# Substitutions in an antibody Fv against a Cryobacterium HPt domain

A phenylalanine stands out on the helical face of this target, an HPt domain-containing protein from Cryobacterium, among leucines, serines and several arginines. Nothing here was measured: every structure and binding effect is a prediction.

Target: MTGYVDETVLERLRNDLGGDAATVRRFAWNFVNHWTARAERLEQALAGPDAVEADVVLLSIRSSSCMLGALPLEAESARMLGALSQCDLPGCRLSLATLTGIGEQTCIELAALFPA

Starting Fv: VH: EVQLVESGPALVKPTQTLTLTCSFSGFSLSTSDVGVSWIRQPPGKALEWLALIQVLDGNDYITYSSSLKTRLTISKDTSKSQVVLTMTNMDPVDTATYYCARNYSDWDLGISYFDLWGRGTLVTVSS VL: QPVLTQPPSASGTPGQRVTISCSGSSSNIGIFTVSWYQQVPGTAPKLLIYGSSRRPSGVPDRFSGSKSATSASLAISGLQSEDEADYYCAAKDLSLSDAAVFGGGTKLTVL

Modelled complex:
């Protein structure tokens, strides 16, 4: 494992979908194709601030990360959700660069696992 | 402020086509994860989702209930802030209150919910 | 017949905690988050829970939601007479390609 995507989680997802490898591939590429827009939406929500929007975007990142085995991204999004729930918006903003860096590496690994 | 209001006929005869309009205000369907869904509820029975229209990156994304998709058409008129549902070949079992609702839907593995509902409009299908 | 299964009824006395279950499958609750709706008779549904466990502004913290595997649960603590309503769960469904499937609803009676 290269550290950003846990392939055993992806295998579990495939099995949960009745062995549907094509659907797992589609989920991975939807994540990759929309990551930049999702990160931009989070940045804008934190800058506004719009805490409700930031919470929704982070929940979506954590949920998708959990299902795809993107465990570092899941962990960082969970940390940011924790900070947001304690009204620590500056803490959330400071973590944004870390989250986006992890997200970019996650996308690189997913694209390598599911070549176009 | 943010509102959705359903309009359409209260009575429809069997085999006729139902057209319902959802007029909304206080939000836009443009580039957000925000869409409009139609949900119905027969008297004394459960909620049933019918259709969703949303816009992603300037493109319309439309989804229909798998059980009713051959009878449904959803469209939008952004200039009027309206969404229109058409349902063909109406039958007495289609008697229900029809709701439109704002649907926040991150269309991949994200989250989805209906955060604001219209009051609903009762449509009775009877000869 | 609803894709998600809820008990048709539940009851409690004021001050008690009541739990309403929602059973689904790997094609819906197993993948997607759950939302919960309260419907007072004669009114439109109102969002109670989104993202499986989040409360929108204005919903009291005595309402809570959780999800485990292919099931979800709505808990109402400190039950009050105004909580008497119908409660619905909903989620996306991948196999049907439905943007939402609903449970059959649970009628909560406050004794």
């Amino acid at each position: 494992m290269t550290g950003y995507v846990d392939e055993t989680v992806l295998e579990r997802l495939r099995n949960d979908l009745g062995g549907d490898a094509a659907t797992v591939r589609r989920f991975a590429w939807n994540f990759v194709n929309h990551w930049t827009a999702r990160a931009e939406r989070l940045e804008q929500a934190l800058a506004g601030p719009d805490a409700v929007e930031a919470d929704v975007v982070l929940l979506s990142i954590r949920s998708s990360s959990c299902m795809l085995g993107a465990l570092p991204l899941e962990a960082e999004s969970a940390r940011m959700l924790g900070a947001l729930s304690q009204c620590d918006l500056p803490g959330c903003r400071l973590s944004l660069a870390t989250l986006t860096g992890i997200g970019e590496q996650t996308c690189i690994e997913l694209a390598a696992l599911f070549p176009a | 402020e943010v509102q959705l209001v359903e309009s359409g006929p209260a009575l429809v005869k069997p085999t006729q086509t139902l057209t319902l309009t959802c007029s909304f205000s206080g939000f836009s369907l443009s580039t957000s994860d925000v869409g409009v869904s139609w949900i119905r509820q027969p008297p004394g029975k459960a909620l049933e989702w019918l259709a969703l229209i949303q816009v992603l990156d300037g493109n319309d994304y439309i989804t229909y209930s798998s059980s009713l998709k051959t009878r449904l058409t959803i469209s939008k008129d952004t200039s009027k802030s309206q969404v229109v549902l058409t349902m063909t070949n109406m039958d007495p079992v289609d008697t229900a209150t029809y709701y439109c609702a704002r649907n926040y839907s991150d269309w991949d593995l994200g989250i989805s919910y209906f955060d604001l509902w219209g009051r609903g409009t009762l449509v009775t299908v009877s000869s | 017949q609803p894709v998600l299964t809820q008990p048709p009824s539940a009851s409690g006395t004021p001050g008690q905690r009541v739990t309403i279950s929602c059973s689904g499958s790997s094609s819906n609750i197993g993948i997607f988050t759950v939302s919960w709706y309260q419907q007072v008779p004669g009114t439109a549904p109102k969002l109670l829970i989104y993202g499986s466990s989040r409360r929108p502004s204005g919903v009291p913290d005595r309402f809570s939601g959780s999800k485990s595997a292919t099931s979800a649960s709505l808990a109402i603590s400190g039950l009050q007479s105004e909580d008497e309503a119908d409660y619905y769960c909903a989620a996306k469904d991948l196999s049907l390609s439905d943007a939402a499937v609903f449970g059959g609803g649970t009628k909560l009676t406050v004794l």

Numbering runs sequentially along each chain. Binder residues are marked heavy-chain or light-chain, and all others belong to the target. Each step was made on the template, meaning the best design up to that point.

## Step 1: light-chain I31V

I31V left the Fv a weaker predicted binder. Light-chain Ile31 had only grazed Ser63 and Met67, and the valine variant could not be placed reliably. Such slight contacts do not explain the loss.

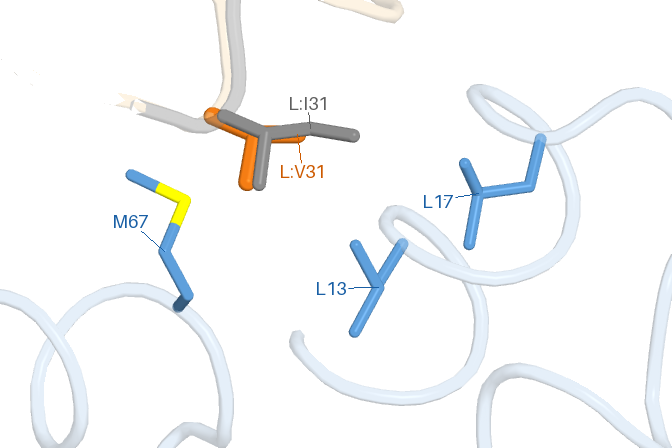
Light-chain I31V overlaid on the template pose near Leu13, Leu17 and Met67, with the old side chain gray, the new orange and target residues blue. The close-ups each come from a single predicted structure, whose polar contacts are dashed; the discussion ignores those that don't recur across predictions.

## Step 2: heavy-chain W107T/I111H

W107T/I111H loosened the modelled hold on the target. Heavy-chain Trp107 had rested on Asn30 and His34, and heavy-chain Ile111 on Leu59. No dependable pose remained. Either shrinking the ring or adding polarity beside a leucine could have been responsible.

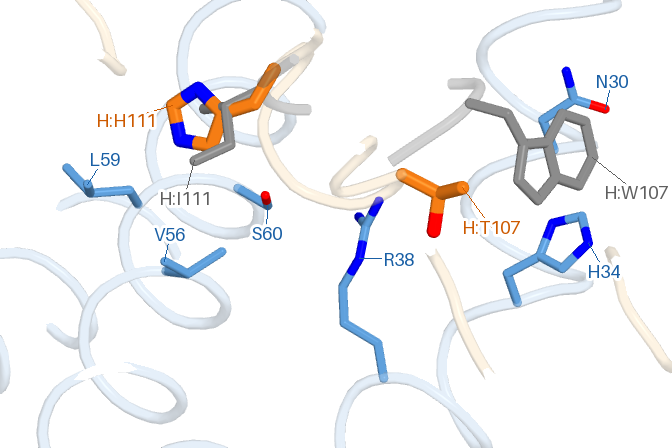
Heavy-chain W107T/I111H overlaid on the template pose near Asn30, His34 and Leu59.

## Step 3: light-chain R54E

R54E impaired predicted binding. Light-chain Arg54 had formed a salt bridge with Asp55 and lain against Leu59. The variant's pose was uncertain, but glutamate would presumably have replaced attraction to Asp55 with repulsion.

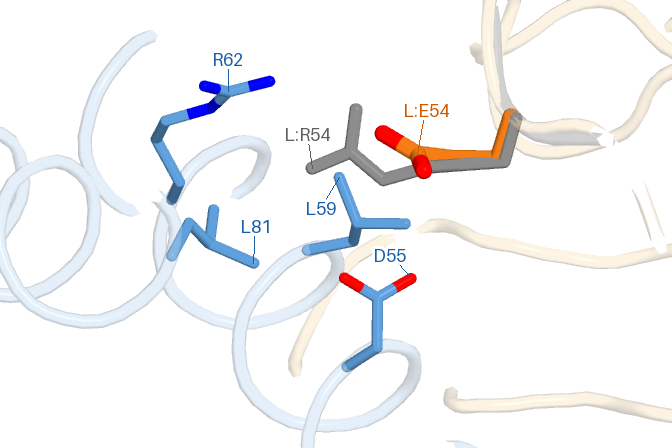
Light-chain R54E overlaid on the template pose near Asp55 and Leu59.

## Step 4: heavy-chain G110N

According to the model, G110N decreased binding. Heavy-chain Gly110 had just brushed Ser60 and Ser64, and asparagine gave no trustworthy pose. Perhaps there was no room for a side chain, or the loop needed glycine's backbone freedom.

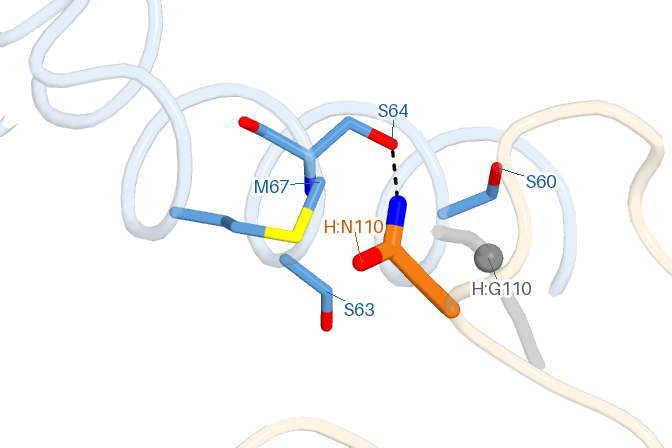
Heavy-chain G110N beside Ser60, Ser63, Ser64 and Met67.

## Step 5: heavy-chain Y104N

What Y104N did, basically, was reduce predicted binding. Heavy-chain Tyr104 had covered Val56, something a small amide would probably do poorly. The new contacts could not be established.

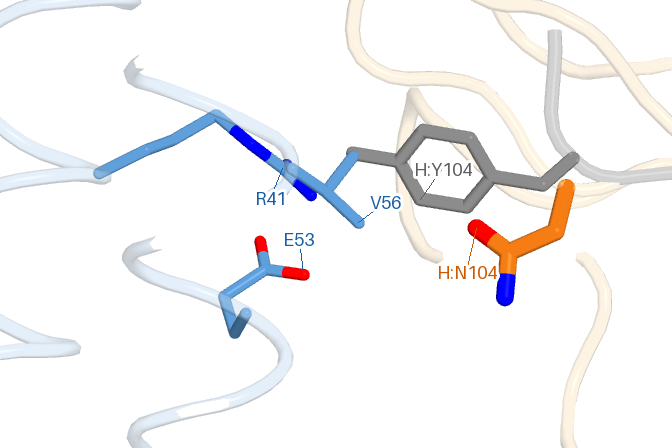
Heavy-chain Y104N overlaid on the template pose near Arg41, Glu53 and Val56.

## Step 6: heavy-chain Y104F

The computed verdict on Y104F was that binding worsened. The ring that had met Val56 was kept, yet the pose became unreliable. The hydroxyl may have mattered in this template, though the packing contact does not show why.

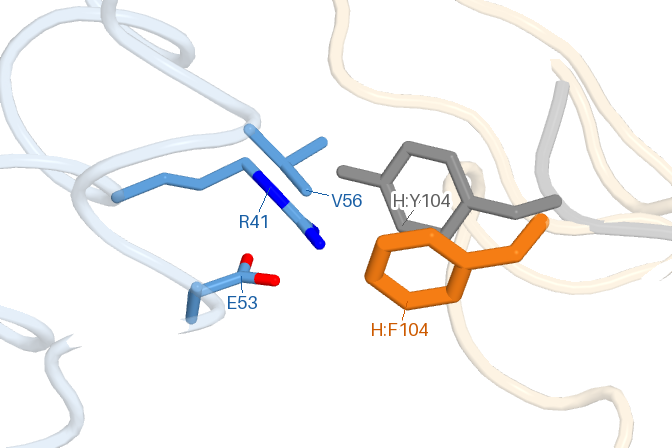
Heavy-chain Y104F overlaid on the template pose near Arg41, Glu53 and Val56.

## Step 7: light-chain R54T

R54T made for a weaker predicted binder, without a settled pose. Neutral threonine could not form the Asp55 salt bridge and was likely too short for Leu59. Together with glutamate, this suggested that arginine's positive charge, its reach, or both were useful.

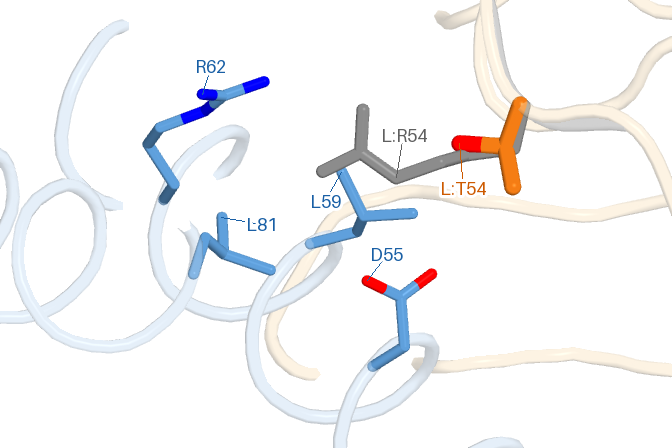
Light-chain R54T overlaid on the template pose near Asp55 and Leu59.

## Step 8: heavy-chain Y104L

Y104L left the modelled grip looser than the template's, and the pose doubtful. Leucine is chemically a fair partner for Val56, so hydrophobicity alone apparently could not stand in for tyrosine.

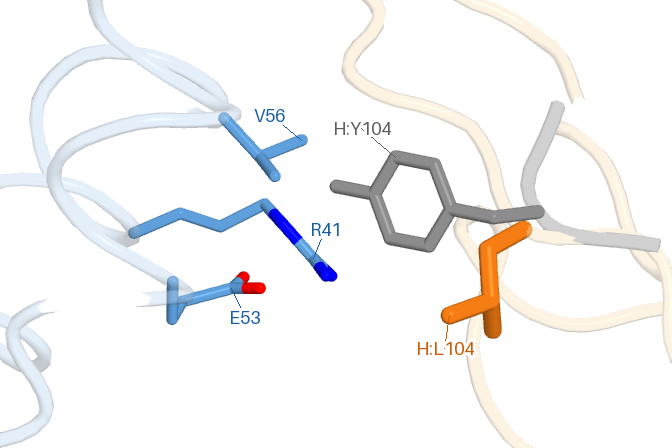
Heavy-chain Y104L overlaid on the template pose near Arg41, Glu53 and Val56.

## Step 9: heavy-chain L109V

L109V had no net effect on predicted binding. Valine kept leucine's contacts with Phe27 and Ser64 and added Met67. Light-chain Ile31 also met Met67, and light-chain Leu94 reached Leu13. The patch seemed to accept either aliphatic residue, and the starting design remained the template.

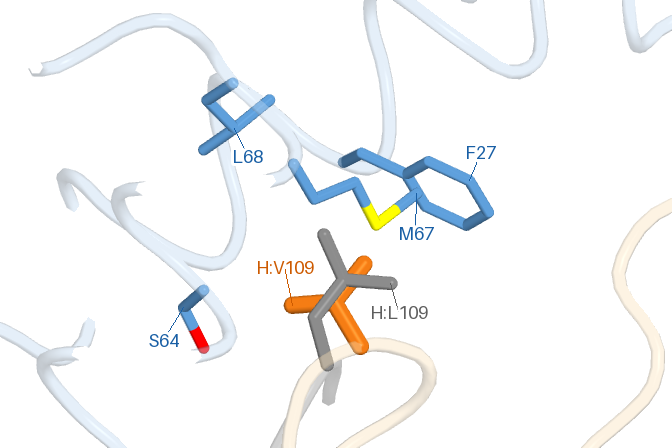
Heavy-chain L109V among Phe27, Ser64, Met67 and Leu68.

## Step 10: light-chain T33L

In the model, T33L increased binding greatly. Light-chain Thr33 had made no lasting contact, whereas leucine settled against Leu59, which heavy-chain Ile111 gave up. Light-chain Ile31 gained packing on Met67 and a backbone hydrogen bond to Ser63. The longer nonpolar side chain probably covered Leu59 better. This became the template.

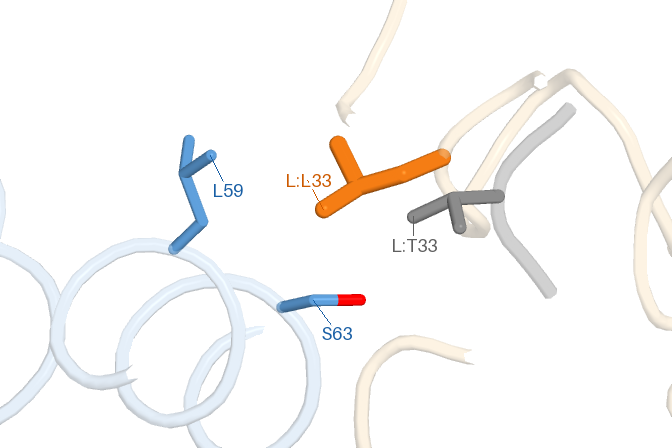
Light-chain T33L beside Leu59 and Ser63.

## Step 11: heavy-chain I111P

I111P boosted predicted binding. Heavy-chain Ile111 had by then been lying on Val56 and Ser60, while proline sat on Leu59 and Ser60. New hydrogen bonds joined the heavy-chain Leu109 backbone to Ser63, and light-chain Ser26 to the Asp16 backbone. Light-chain Ile31 lost its Ser63 bond, and light-chain Tyr50 left Val56. Proline may have stiffened the loop in a suitable shape, and it was carried forward.

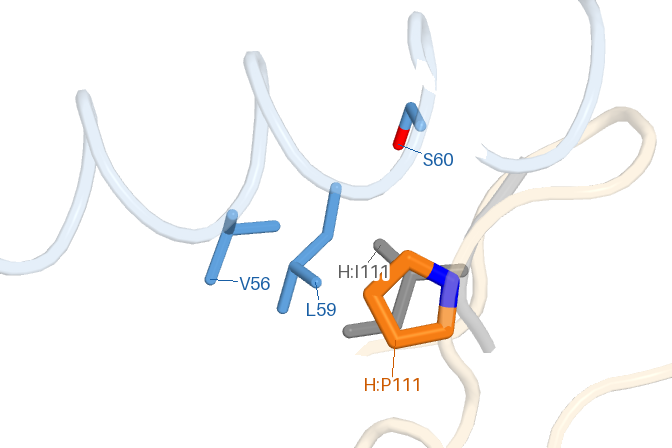
Heavy-chain I111P beside Val56, Leu59 and Ser60.

## Step 12: heavy-chain D106F

The predicted verdict on D106F was much worse binding. Heavy-chain Asp106 had made a salt bridge with Arg38 and a hydrogen bond to Ser60. Phenylalanine merely pressed against those two and Val56, while heavy-chain Tyr104 lost Val56 and a hydrogen bond to Arg41. Heavy-chain Asp108 picked up Arg38 and Ser64, but this evidently did not make up for a well-placed carboxylate.

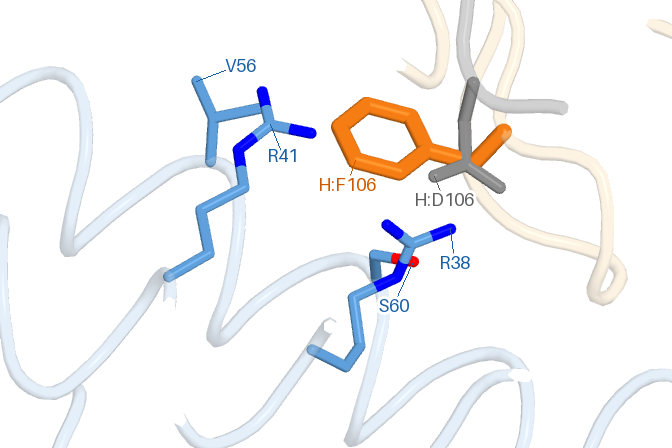
Heavy-chain D106F among Arg38, Arg41, Val56 and Ser60.

## Step 13: heavy-chain D108E

D108E produced a weaker binder in the prediction. Heavy-chain Asp108 had lightly touched Phe27, Asn30, Phe31, Arg38 and Ser64, and glutamate skimmed only the first two. Heavy-chain Tyr104 lost its Arg41 hydrogen bond, while heavy-chain Asp33 gained packing there. With charge unchanged, the extra length was the likely problem.

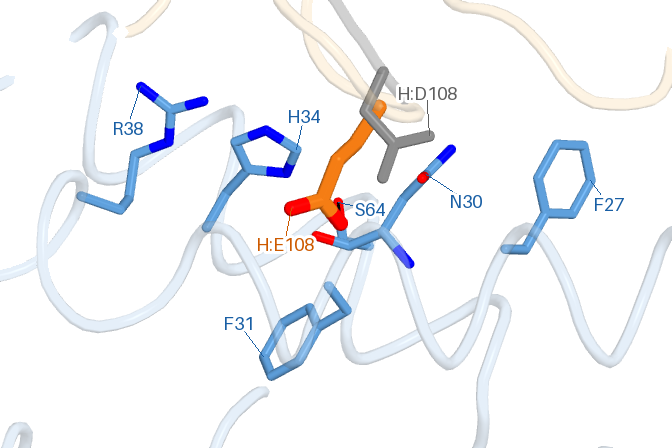
Heavy-chain D108E near Phe27, Asn30, Phe31, Arg38 and Ser64.

## Step 14: light-chain G30F/S52N

G30F/S52N left the computed hold far tighter, and both were carried forward. Light-chain Gly30 had scarcely reached Met67, whereas phenylalanine lay against Asp16. Light-chain position 52 made no stable contact before or after.

Heavy-chain Tyr104 gained Val52 but lost its Arg41 hydrogen bond. Heavy-chain Asp33 packed against Arg41, though it also approached the like-charged Glu53. Heavy-chain Trp107 left Asn30, and light-chain Ser26 lost its Asp16 bond. The new ring offered a plausible source of buried surface, but neither substitution was tested alone.

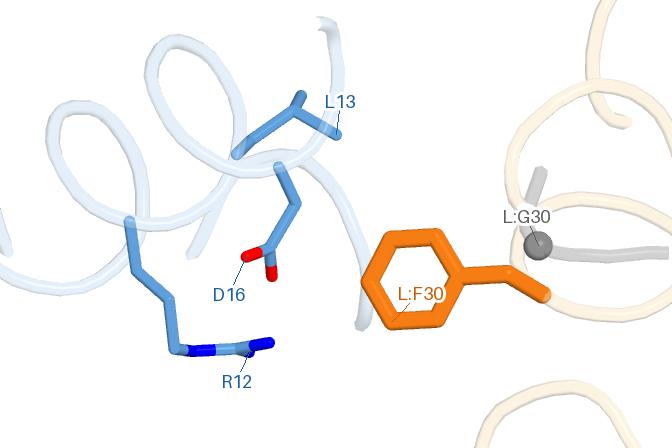
Light-chain G30F beside Arg12, Leu13 and Asp16.

## Step 15: heavy-chain D57E/Y104F

D57E/Y104F brought no net change in predicted binding, so the template stayed. Heavy-chain Glu57 kept aspartate's Ala37 contact and added packing and a hydrogen bond with His34, to which heavy-chain Trp107 also bonded. Heavy-chain Phe104 covered Val52 and Val56 as tyrosine had. Since Y104F alone had hurt earlier, either the newer template tolerated it or D57E offset its cost.

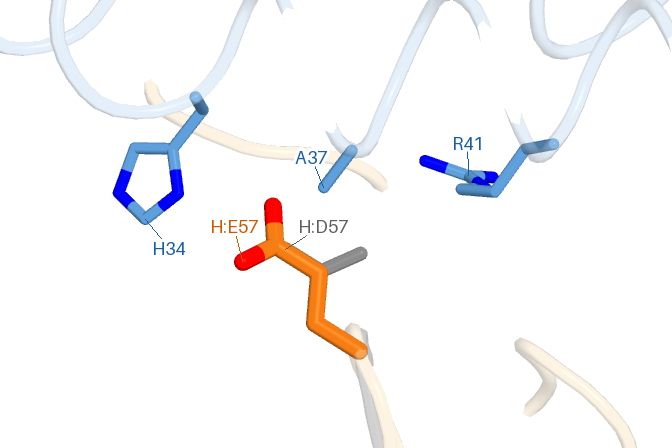
Heavy-chain D57E beside His34, Ala37 and Arg41.

## Step 16: heavy-chain L56D

According to the model, L56D decreased binding. Heavy-chain Leu56 had been at the fringe of Arg41, and aspartate found no consistent partner despite that nearby positive charge. The contacts say little about the cause.

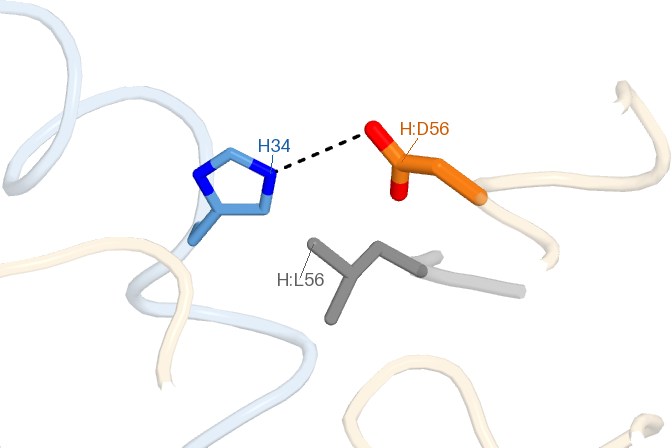
Heavy-chain L56D near His34, with the template overlaid on the new pose.

## The resulting design

The best design came from step 14 and carried heavy-chain I111P with light-chain G30F/T33L/S52N. Its predicted binding was far better than the starting design's, and its interface was modelled with confidence.

Final Fv: VH: EVQLVESGPALVKPTQTLTLTCSFSGFSLSTSDVGVSWIRQPPGKALEWLALIQVLDGNDYITYSSSLKTRLTISKDTSKSQVVLTMTNMDPVDTATYYCARNYSDWDLGPSYFDLWGRGTLVTVSS VL: QPVLTQPPSASGTPGQRVTISCSGSSSNIFIFLVSWYQQVPGTAPKLLIYGNSRRPSGVPDRFSGSKSATSASLAISGLQSEDEADYYCAAKDLSLSDAAVFGGGTKLTVL

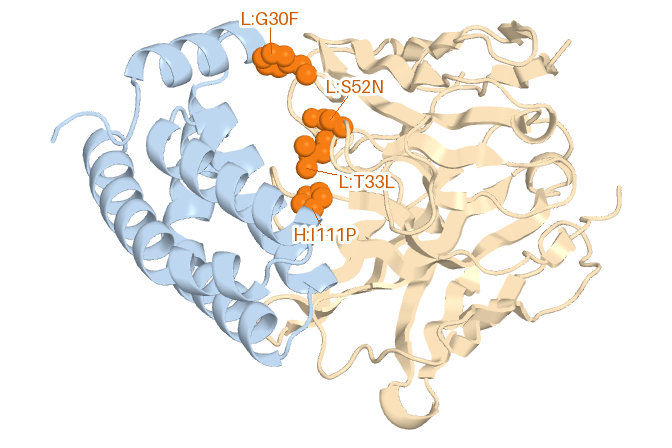
The final complex, with the target pale blue, the binder pale orange and side chains that differ from the start as orange spheres.

## What this target wants

The predictions favored nonpolar cover for the target's hydrophobic residues. Leu59 took light-chain Leu33 and heavy-chain Pro111, while Phe27 and Met67 accepted leucine or valine at heavy-chain 109, flanked by light-chain Ile31 and Leu94. Aromatic rings covered other parts of the site: heavy-chain Tyr104 on Val52 and Val56, heavy-chain Trp107 on His34, and light-chain Phe30 on Asp16. Support for those last two came only from paired substitutions.

They also favored precisely placed charges. In the final model, heavy-chain Asp106 paired with Arg38 and Arg41, heavy-chain Asp108 with Arg26, and light-chain Arg54 with Asp55.

The predictions argued against removing the charge at heavy-chain 106 or light-chain 54, lengthening heavy-chain Asp108, or adding an acid at heavy-chain 56. On the starting design, they also disfavored shortening light-chain Ile31, putting asparagine at heavy-chain 110, or losing the tyrosine at heavy-chain 104.